# Fitting a helical minibinder to a bacterial dehydratase

This site on a bacterial dehydratase poses a mixed chemical problem. Its strands expose greasy side chains and glycine backbone right beside arginine, lysine and glutamate, so a binder must cover nonpolar surface while accommodating both kinds of charge.

Target sequence: MPGPGKTFDELSLGQVFLGGPRHVSRADIATFATVSGDHTALHCDDAYAATTPFRGVVAHGVLNLAVATGLAYDTGAFEGTVLAVRSMDVRFDRPVRPGDELRLRLKVLELDQRPKPDRGRVAFDVQLKNQEGRVVLSGRWSLLIRRQSG

Starting binder, 92 residues: MSEEEIRRYFKENYEELVREALKILRESGAVGEDEYERLSEEEKRELEEILRKVLKRVIEVAKKLGKSKEEFKEFLFEEMQFAIMNFMRKRR

This is the structural model for those sequences.
């Protein structure tokens, strides 16, 4: 387990954090369908999915978002320092298929110019790419991150 | 880039690519400041073998997808970053 995550004061504009790779399996998709209740045939029915332009089952877009948050955890940057997720702007750029491997790249875009004594707002550019280097999910996440009390 | 040009690019720029990848990984805290320098020559050779396998895979993907020269270099560099990070993590 990496050490404690980055406090607000330890973050810099343009700083990059990497998570992954992580394999997305059919079991992952089945588990997410159960947890979410989203049994949409595109994700769950091979015969149906084969008839669509995707030509096979694809992962839920929201599963890919969930995987991205898990990969963010794996960076080690946020252990014990994230107070809240304020917002997520998310674009679902490309389908994810069973067997794909996903990689997360986070980049610090904005740092709160007037942080509170105990916390600051940070915005990250988010790119989730597959094993072919193609973006499958992108966005901008705004987080509230603890400061080191001084 | 032809495959021959790509292999020459990798060979001629190997040390620089590794150095630049380590800079990113150190800034994030994913790799320690001296962790790479503490590797034995055998371990550095092992890492290079891993990175050559990465190169082979990236070449195959880039050919399949028709990636431009710039897209190829970016993809290779990013894949090297993940491979280096994971190699170093296994050695803890």
């Amino acid at each position: 387990m990496p050490g404690p995550g980055k406090t607000f004061d330890e973050l810099s504009l343009g700083q990059v954090f990497l998570g992954g790779p992580r394999h997305v399996s059919r079991a992952d998709i089945a588990t997410f369908a159960t947890v979410s209740g989203d049994h949409t045939a595109l994700h769950c029915d091979d015969a149906y999915a084969a008839t669509t332009p995707f030509r096979g089952v694809v992962a839920h877009g929201v599963l890919n978002l969930a995987v991205a948050t898990g990969l963010a955890y794996d960076t080690g940057a946020f252990e014990g320092t994230v107070l809240a997720v304020r917002s997520m702007d998310v674009r679902f750029d490309r389908p994810v298929r069973p067997g794909d491997e996903l990689r997360l790249r986070l980049k610090v875009l904005e740092l709160d110019q007037r942080p509170k004594p105990d916390r600051g707002r940070v915005a990250f550019d988010v790119q989730l790419k597959n094993q072919e280097g193609r973006v499958v999910l992108s966005g901008r996440w705004s987080l509230l991150i603890r400061r080191q009390s001084g | 880039m032809s495959e021959e040009e790509i292999r020459r690019y990798f060979k001629e720029n190997y040390e620089e690519l590794v150095r630049e990848a380590l800079k990113i990984l150190r800034e994030s805290g994913a790799v320690g400041e001296d962790e790479y320098e503490r590797l034995s020559e055998e371990e550095k050779r092992e890492l290079e073998e891993i990175l050559r396998k990465v190169l082979k895979r990236v070449i195959e993907v880039a050919k399949k997808l028709g990636k431009s020269k710039e897209e190829f270099k970016e993809f290779l560099f990013e894949e090297m970053q993940f491979a280096i990070m994971n190699f170093m993590r296994k050695r803890r």

None of these binders has been made or assayed, and all structures and outcomes are computed. Each round alters the current lead, initially the starting binder, and is compared with it. Residues belong to the binder unless marked as the target's.

## The flanking helices and the target's strands

Problem: What does p.Ser28Glu do in helix 1?

Solution: Predicted binding is sharply reduced. Ser28 rests against target Phe17, whereas the glutamate variant has no reliable placement. A longer, charged side chain probably fits poorly in this nonpolar spot.

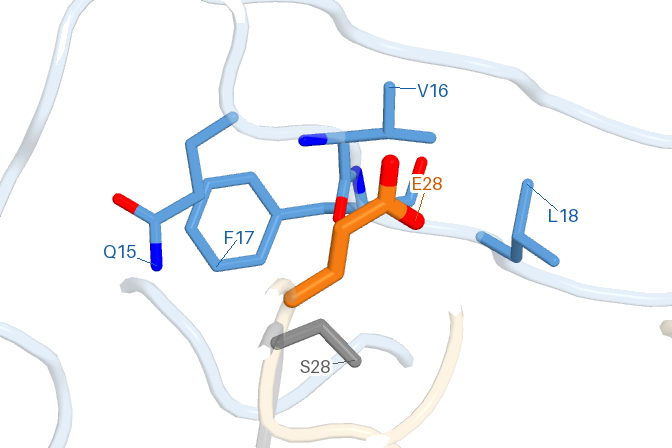
The p.Ser28Glu variant is overlaid on the earlier pose near target Val16 and Phe17, with the old side chain gray, the new one orange and target residues blue. In every panel, a dashed line is a polar contact in that particular model; only those that persist from model to model count as bonds in the text.

Problem: How do p.Glu78Phe, p.Gln81Met and p.Arg89Lys fare together in helix 4?

Solution: The variant outperforms in silico and becomes the current lead. Phe78 trades a salt bridge with target Lys129 for packing against target Arg103, Arg105 and Lys129, whose long carbon stems can suit an aromatic ring. Met81 still meets target Leu18 but gives up the hydrogen bond to target Arg105. Lys89 only grazes target Asp74, whose backbone Arg89 hydrogen-bonds. No single substitution can take the credit.

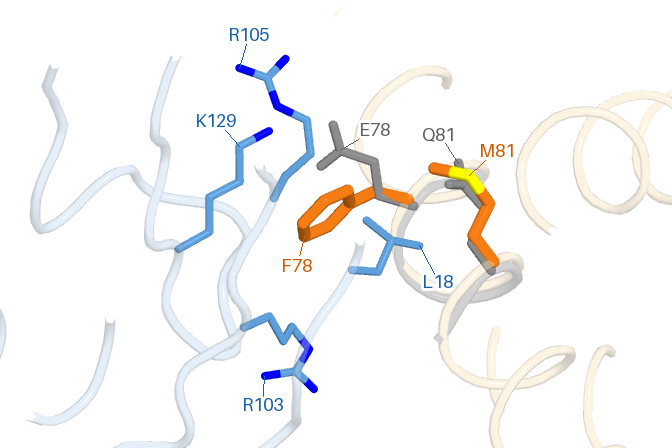
Substitutions p.Glu78Phe and p.Gln81Met are shown with target Leu18, Arg103, Arg105 and Lys129.

Problem: What follows from p.Glu27Ile, p.Leu65Tyr and p.Phe75Arg, in helices 1, 3 and 4?

Solution: This is a far poorer predicted binder, with no dependable docking. In the lead, Glu27 makes a backbone hydrogen bond with target Gln15, while Leu65 and Phe75 cover the target's Gln131–Arg134 loop. Disturbing that cover may matter, but the effects cannot be separated.

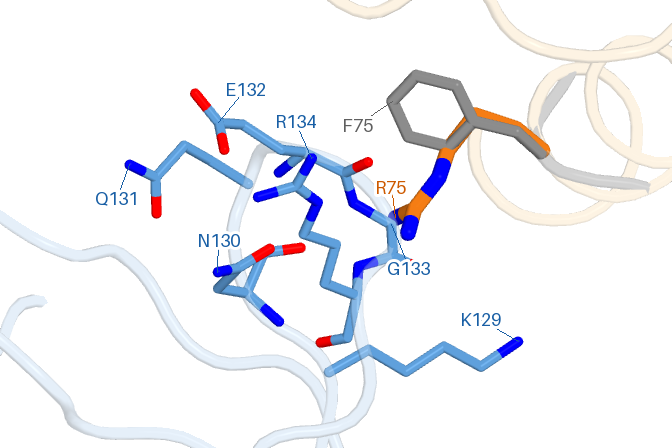
Substitution p.Phe75Arg is overlaid on the earlier pose beside target Gln131, Glu132 and Gly133.

Problem: What about p.Glu27Tyr alone in helix 1?

Solution: It underperforms badly in silico. Tyr27 keeps the backbone hydrogen bond with target Gln15, leans on that residue and adds a hydrogen bond to target Ser12. These contacts do not explain the decline.

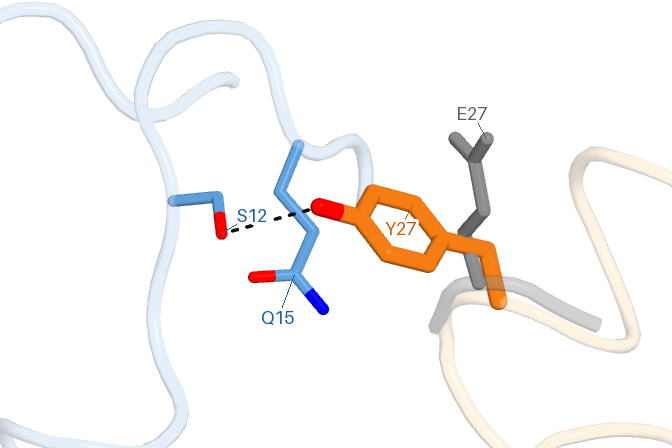
Substitution p.Glu27Tyr is shown with target Ser12 and Gln15.

## Helix 4 over target Leu18

Problem: What is the effect of p.Phe82Gly in helix 4?

Solution: Predicted binding is greatly reduced, and the binder's position becomes uncertain. Phe82 lies across target Leu18, Gly19 and Arg103. Glycine probably leaves this patch uncovered and may also loosen the helix.

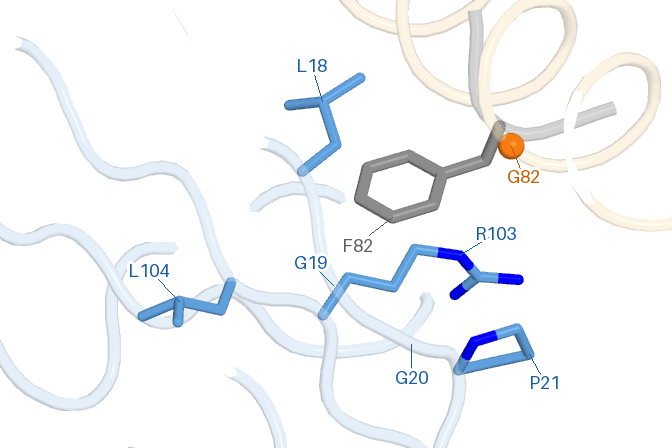
Substitution p.Phe82Gly is shown with target Leu18, Gly19 and Arg103.

Problem: How does p.Met81Ala fare in the same helix?

Solution: It is a better predicted binder and becomes the current lead. Ala81 only brushes target Leu18, which Met81 presses against. Phe78 now reaches that leucine and leaves target Arg103 and Lys129, while Glu27 gains a backbone hydrogen bond with target Lys6. The small, helix-friendly alanine may make room for the neighbouring ring.

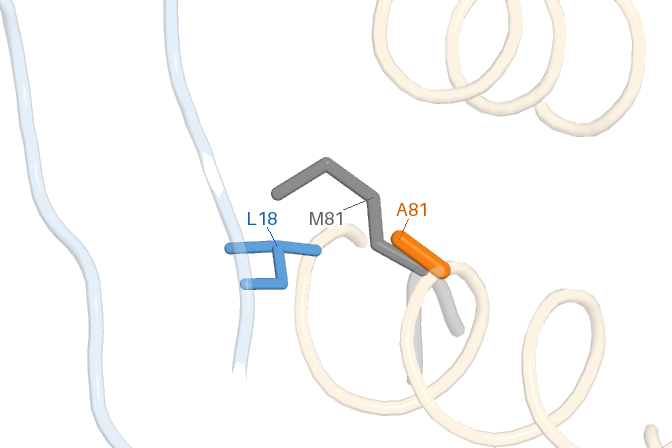
Substitution p.Met81Ala is shown with target Leu18.

## Around target Glu132

Problem: What does p.Lys64Ile do in helix 3?

Solution: The variant is a much poorer predicted binder. Lys64 forms a salt bridge with target Glu132, whereas isoleucine makes no lasting target contact. Losing the charge pair is the likely cause.

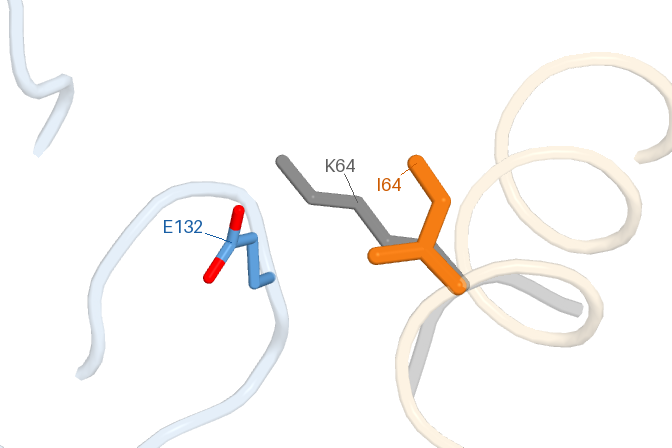
Substitution p.Lys64Ile is shown with target Glu132.

Problem: And p.Lys67Met, in the loop after helix 3?

Solution: Predicted binding is essentially unchanged, so the lead stays. Methionine cannot replace the lysine's hydrogen bond to the backbone of target Glu132 and hardly reaches that residue, with which Leu65 also loses contact. This bond appears more dispensable than the Lys64 salt bridge.

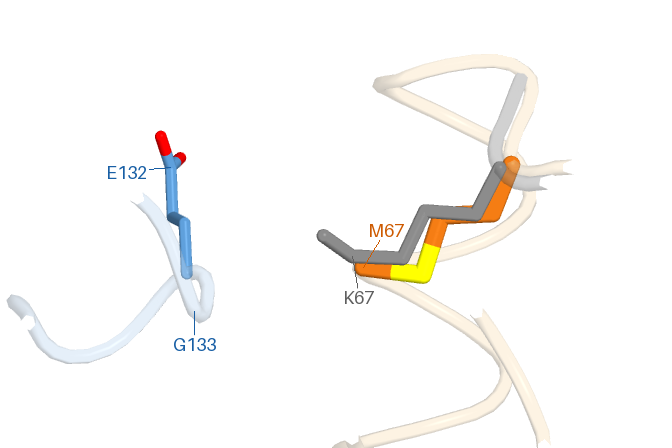
Substitution p.Lys67Met is shown with target Glu132 and Gly133.

## Along the target's Gln15–Gly19 strand

Problem: How does p.Glu27Asp compare in helix 1?

Solution: It performs about equally in silico and is not carried forward. Asp27 retains the backbone hydrogen bonds with target Lys6 and Gln15 and nestles against the latter. Given the tyrosine result, a modest acidic side chain may suit this position.

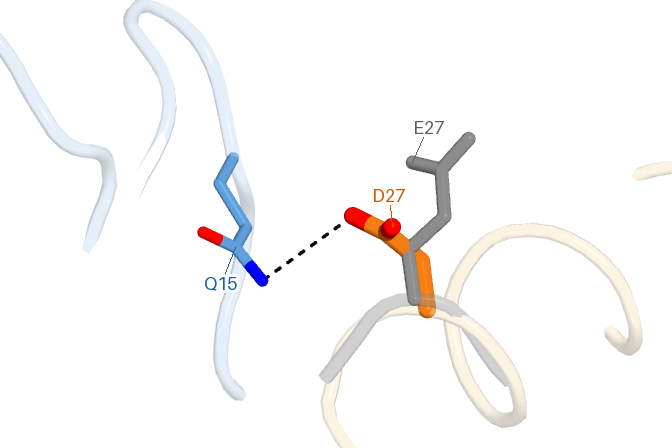
Substitution p.Glu27Asp is shown with target Gln15.

Problem: What comes of p.Lys63Leu in helix 3 with p.Phe82Leu and p.Met85Arg in helix 4?

Solution: Predicted binding stays level, and the lead is kept. Neither side chain at 63 engages the target steadily, and Leu82 covers the same residues as Phe82. Arg85 exchanges packing against target Leu18 for hydrogen bonds to the backbone of target Leu18 and Asp74. Both Arg85 and Lys89 form salt bridges with that aspartate, yet the added polar contacts bring no net gain.

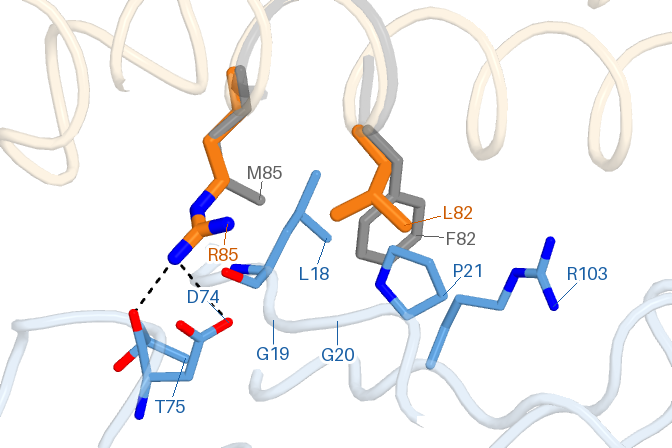
Substitutions p.Phe82Leu and p.Met85Arg are shown with target Leu18, Gly19, Asp74 and Arg103.

Problem: What does p.Phe82Leu do by itself?

Solution: Predicted binding is about unchanged, and the lead remains. Of Phe82's partners, leucine keeps only target Arg103. Phe78 regains target Arg103 and Lys129, while Glu79 stops packing against that arginine. Set beside glycine, this suggests that position 82 needs nonpolar bulk but not necessarily a ring.

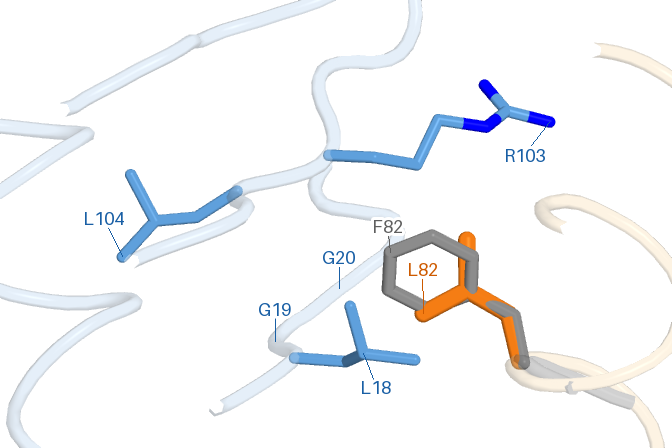
Substitution p.Phe82Leu is shown with target Leu18, Gly19 and Arg103.

Problem: How does helix 4 respond to p.Phe75Leu, p.Phe82Arg and p.Asn86Glu?

Solution: The variant underperforms severely in silico, without a trustworthy binding mode. The substitutions remove the ring over the target's Gln131–Gly133 loop, bring a positive charge near target Arg103 and eliminate the amide that hydrogen-bonds to target Gly20's backbone. Any of these could contribute.

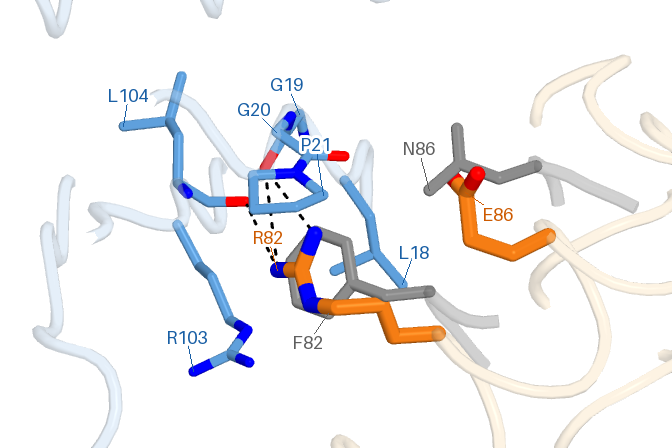
Substitutions p.Phe82Arg and p.Asn86Glu are shown with target Leu18, Gly20 and Arg103.

Problem: What results from p.Ser28Val and p.Gly29Lys, at the end of helix 1, with p.Met85Trp in helix 4?

Solution: Predicted binding is heavily reduced, and no clear pose emerges. In the lead, Ser28 meets target Phe17, Gly29 skims target Lys6 and Met85 rests on target Leu18. Every replacement is larger, so crowding is plausible, as is repulsion between the lysines.

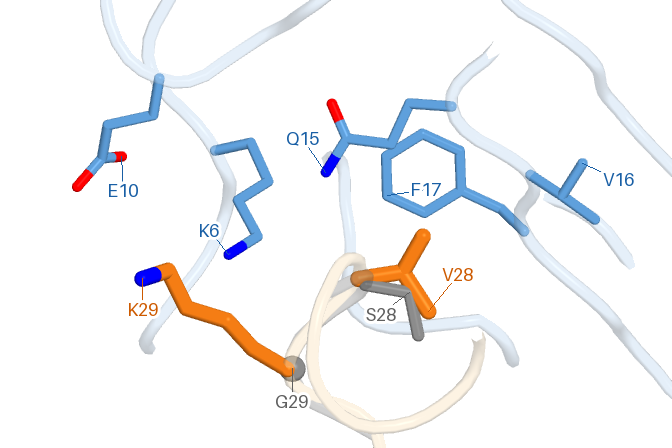
Substitutions p.Ser28Val and p.Gly29Lys are overlaid on the earlier pose near target Lys6 and Phe17.

Problem: What does p.Ile24Trp do in helix 1?

Solution: It is a poorer predicted binder. Tryptophan contacts target Val16 as isoleucine does, and Phe78 picks up target Lys129, but Asn86 loses its hydrogen bond to target Gly20. The bulky ring may shift how the binder sits.

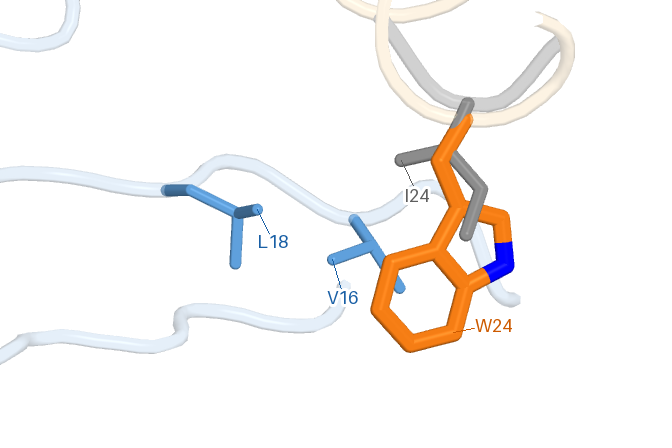
Substitution p.Ile24Trp is shown with target Val16 and Leu18.

Problem: How do p.Glu27Asp, p.Phe82Leu and p.Met85Arg combine across helices 1 and 4?

Solution: They match the current lead in silico without replacing it. Asp27 preserves the backbone hydrogen bonds, Leu82 keeps the phenylalanine's partners, and Arg85 and Lys89 again pair with target Asp74. Substitutions tolerated in earlier rounds remain tolerated together.

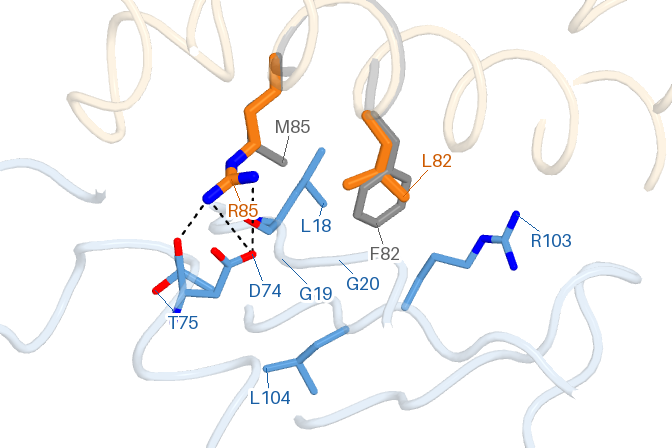
Substitutions p.Phe82Leu and p.Met85Arg are shown with target Leu18, Asp74 and Arg103.

## Near target Arg103 and Gln131

Problem: What happens with p.Leu25Asp, p.Arg57Lys and p.Glu79Arg, in helices 1, 3 and 4?

Solution: The result is a far poorer predicted binder with no settled orientation. Glu79 forms a salt bridge with target Arg103, so arginine there could turn attraction into repulsion, while position 57 stays positive nearby. Replacing Leu25, which scarcely meets target Leu18, with a charge might also disturb the fold. The causes remain entangled.

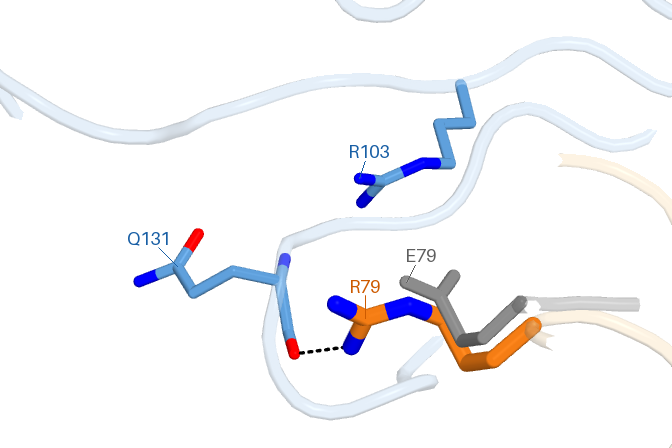
Substitution p.Glu79Arg is shown with target Arg103 and Gln131.

Problem: How does p.Phe75His fare in helix 4?

Solution: Predicted binding holds steady, leaving the lead in place. Histidine still lies against target Glu132 and Gly133, and swaps packing on target Gln131 for a hydrogen bond to its backbone. A flat ring of similar size seems sufficient.

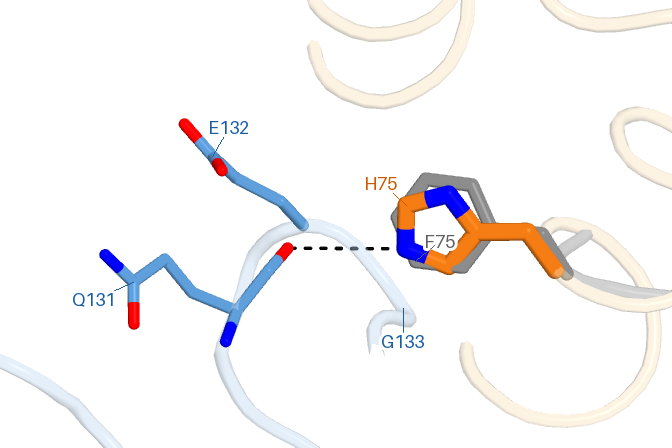
Substitution p.Phe75His is shown with target Gln131, Glu132 and Gly133.

Problem: What do p.Glu27Ile in helix 1 and p.Phe75Trp and p.Phe82His in helix 4 do together?

Solution: The variant strongly underperforms in silico and cannot be placed reliably. It removes the acid beside target Gln15, enlarges the ring over target Gly133 and puts a polar ring against target Leu18. None of these substitutions is tested alone.

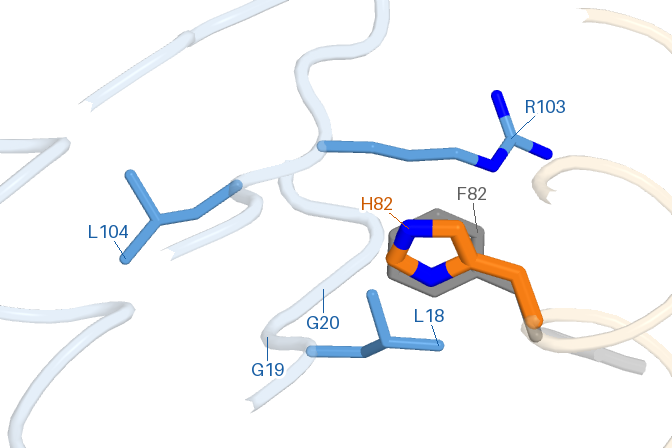
Substitution p.Phe82His is shown with target Leu18, Gly19 and Arg103.

## What the target wants

The best design is the lead from p.Met81Ala, which differs from the start by p.Glu78Phe, p.Gln81Ala and p.Arg89Lys. It is a better predicted binder than the start, with a confidently modelled interface.

Final sequence: MSEEEIRRYFKENYEELVREALKILRESGAVGEDEYERLSEEEKRELEEILRKVLKRVIEVAKKLGKSKEEFKEFLFFEMAFAIMNFMKKRR

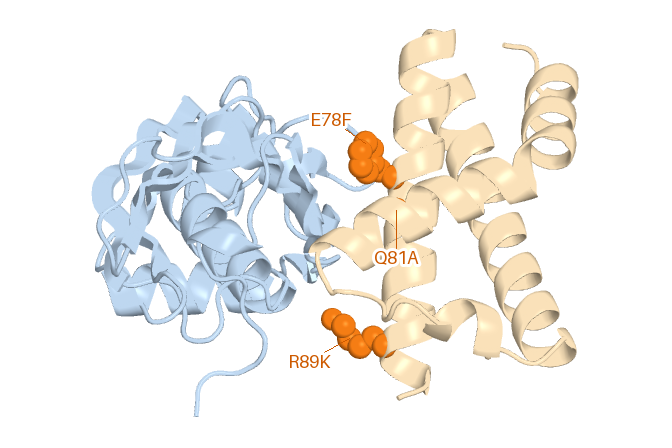
The final complex shows the target in pale blue, the binder in pale orange and side chains that differ from the start as orange spheres.

The predictions favor a nonpolar centre over target Leu18, with Phe78, a small residue at 81, and phenylalanine or leucine at 82. Position 85 accepts methionine or, in the combinations tried, arginine. Around this centre they favor Lys64 opposite target Glu132, phenylalanine or histidine at 75, and an acid at 27. Glu79 pairs with target Arg103 and Asn86 bonds to target Gly20, though neither is tested alone.

The predictions argue against stripping the side chain from 82, replacing Lys64 with isoleucine, or crowding helix 1 with tryptophan at 24, tyrosine at 27 or glutamate at 28. Extra hydrogen bonds and salt bridges do not by themselves ensure better predicted binding.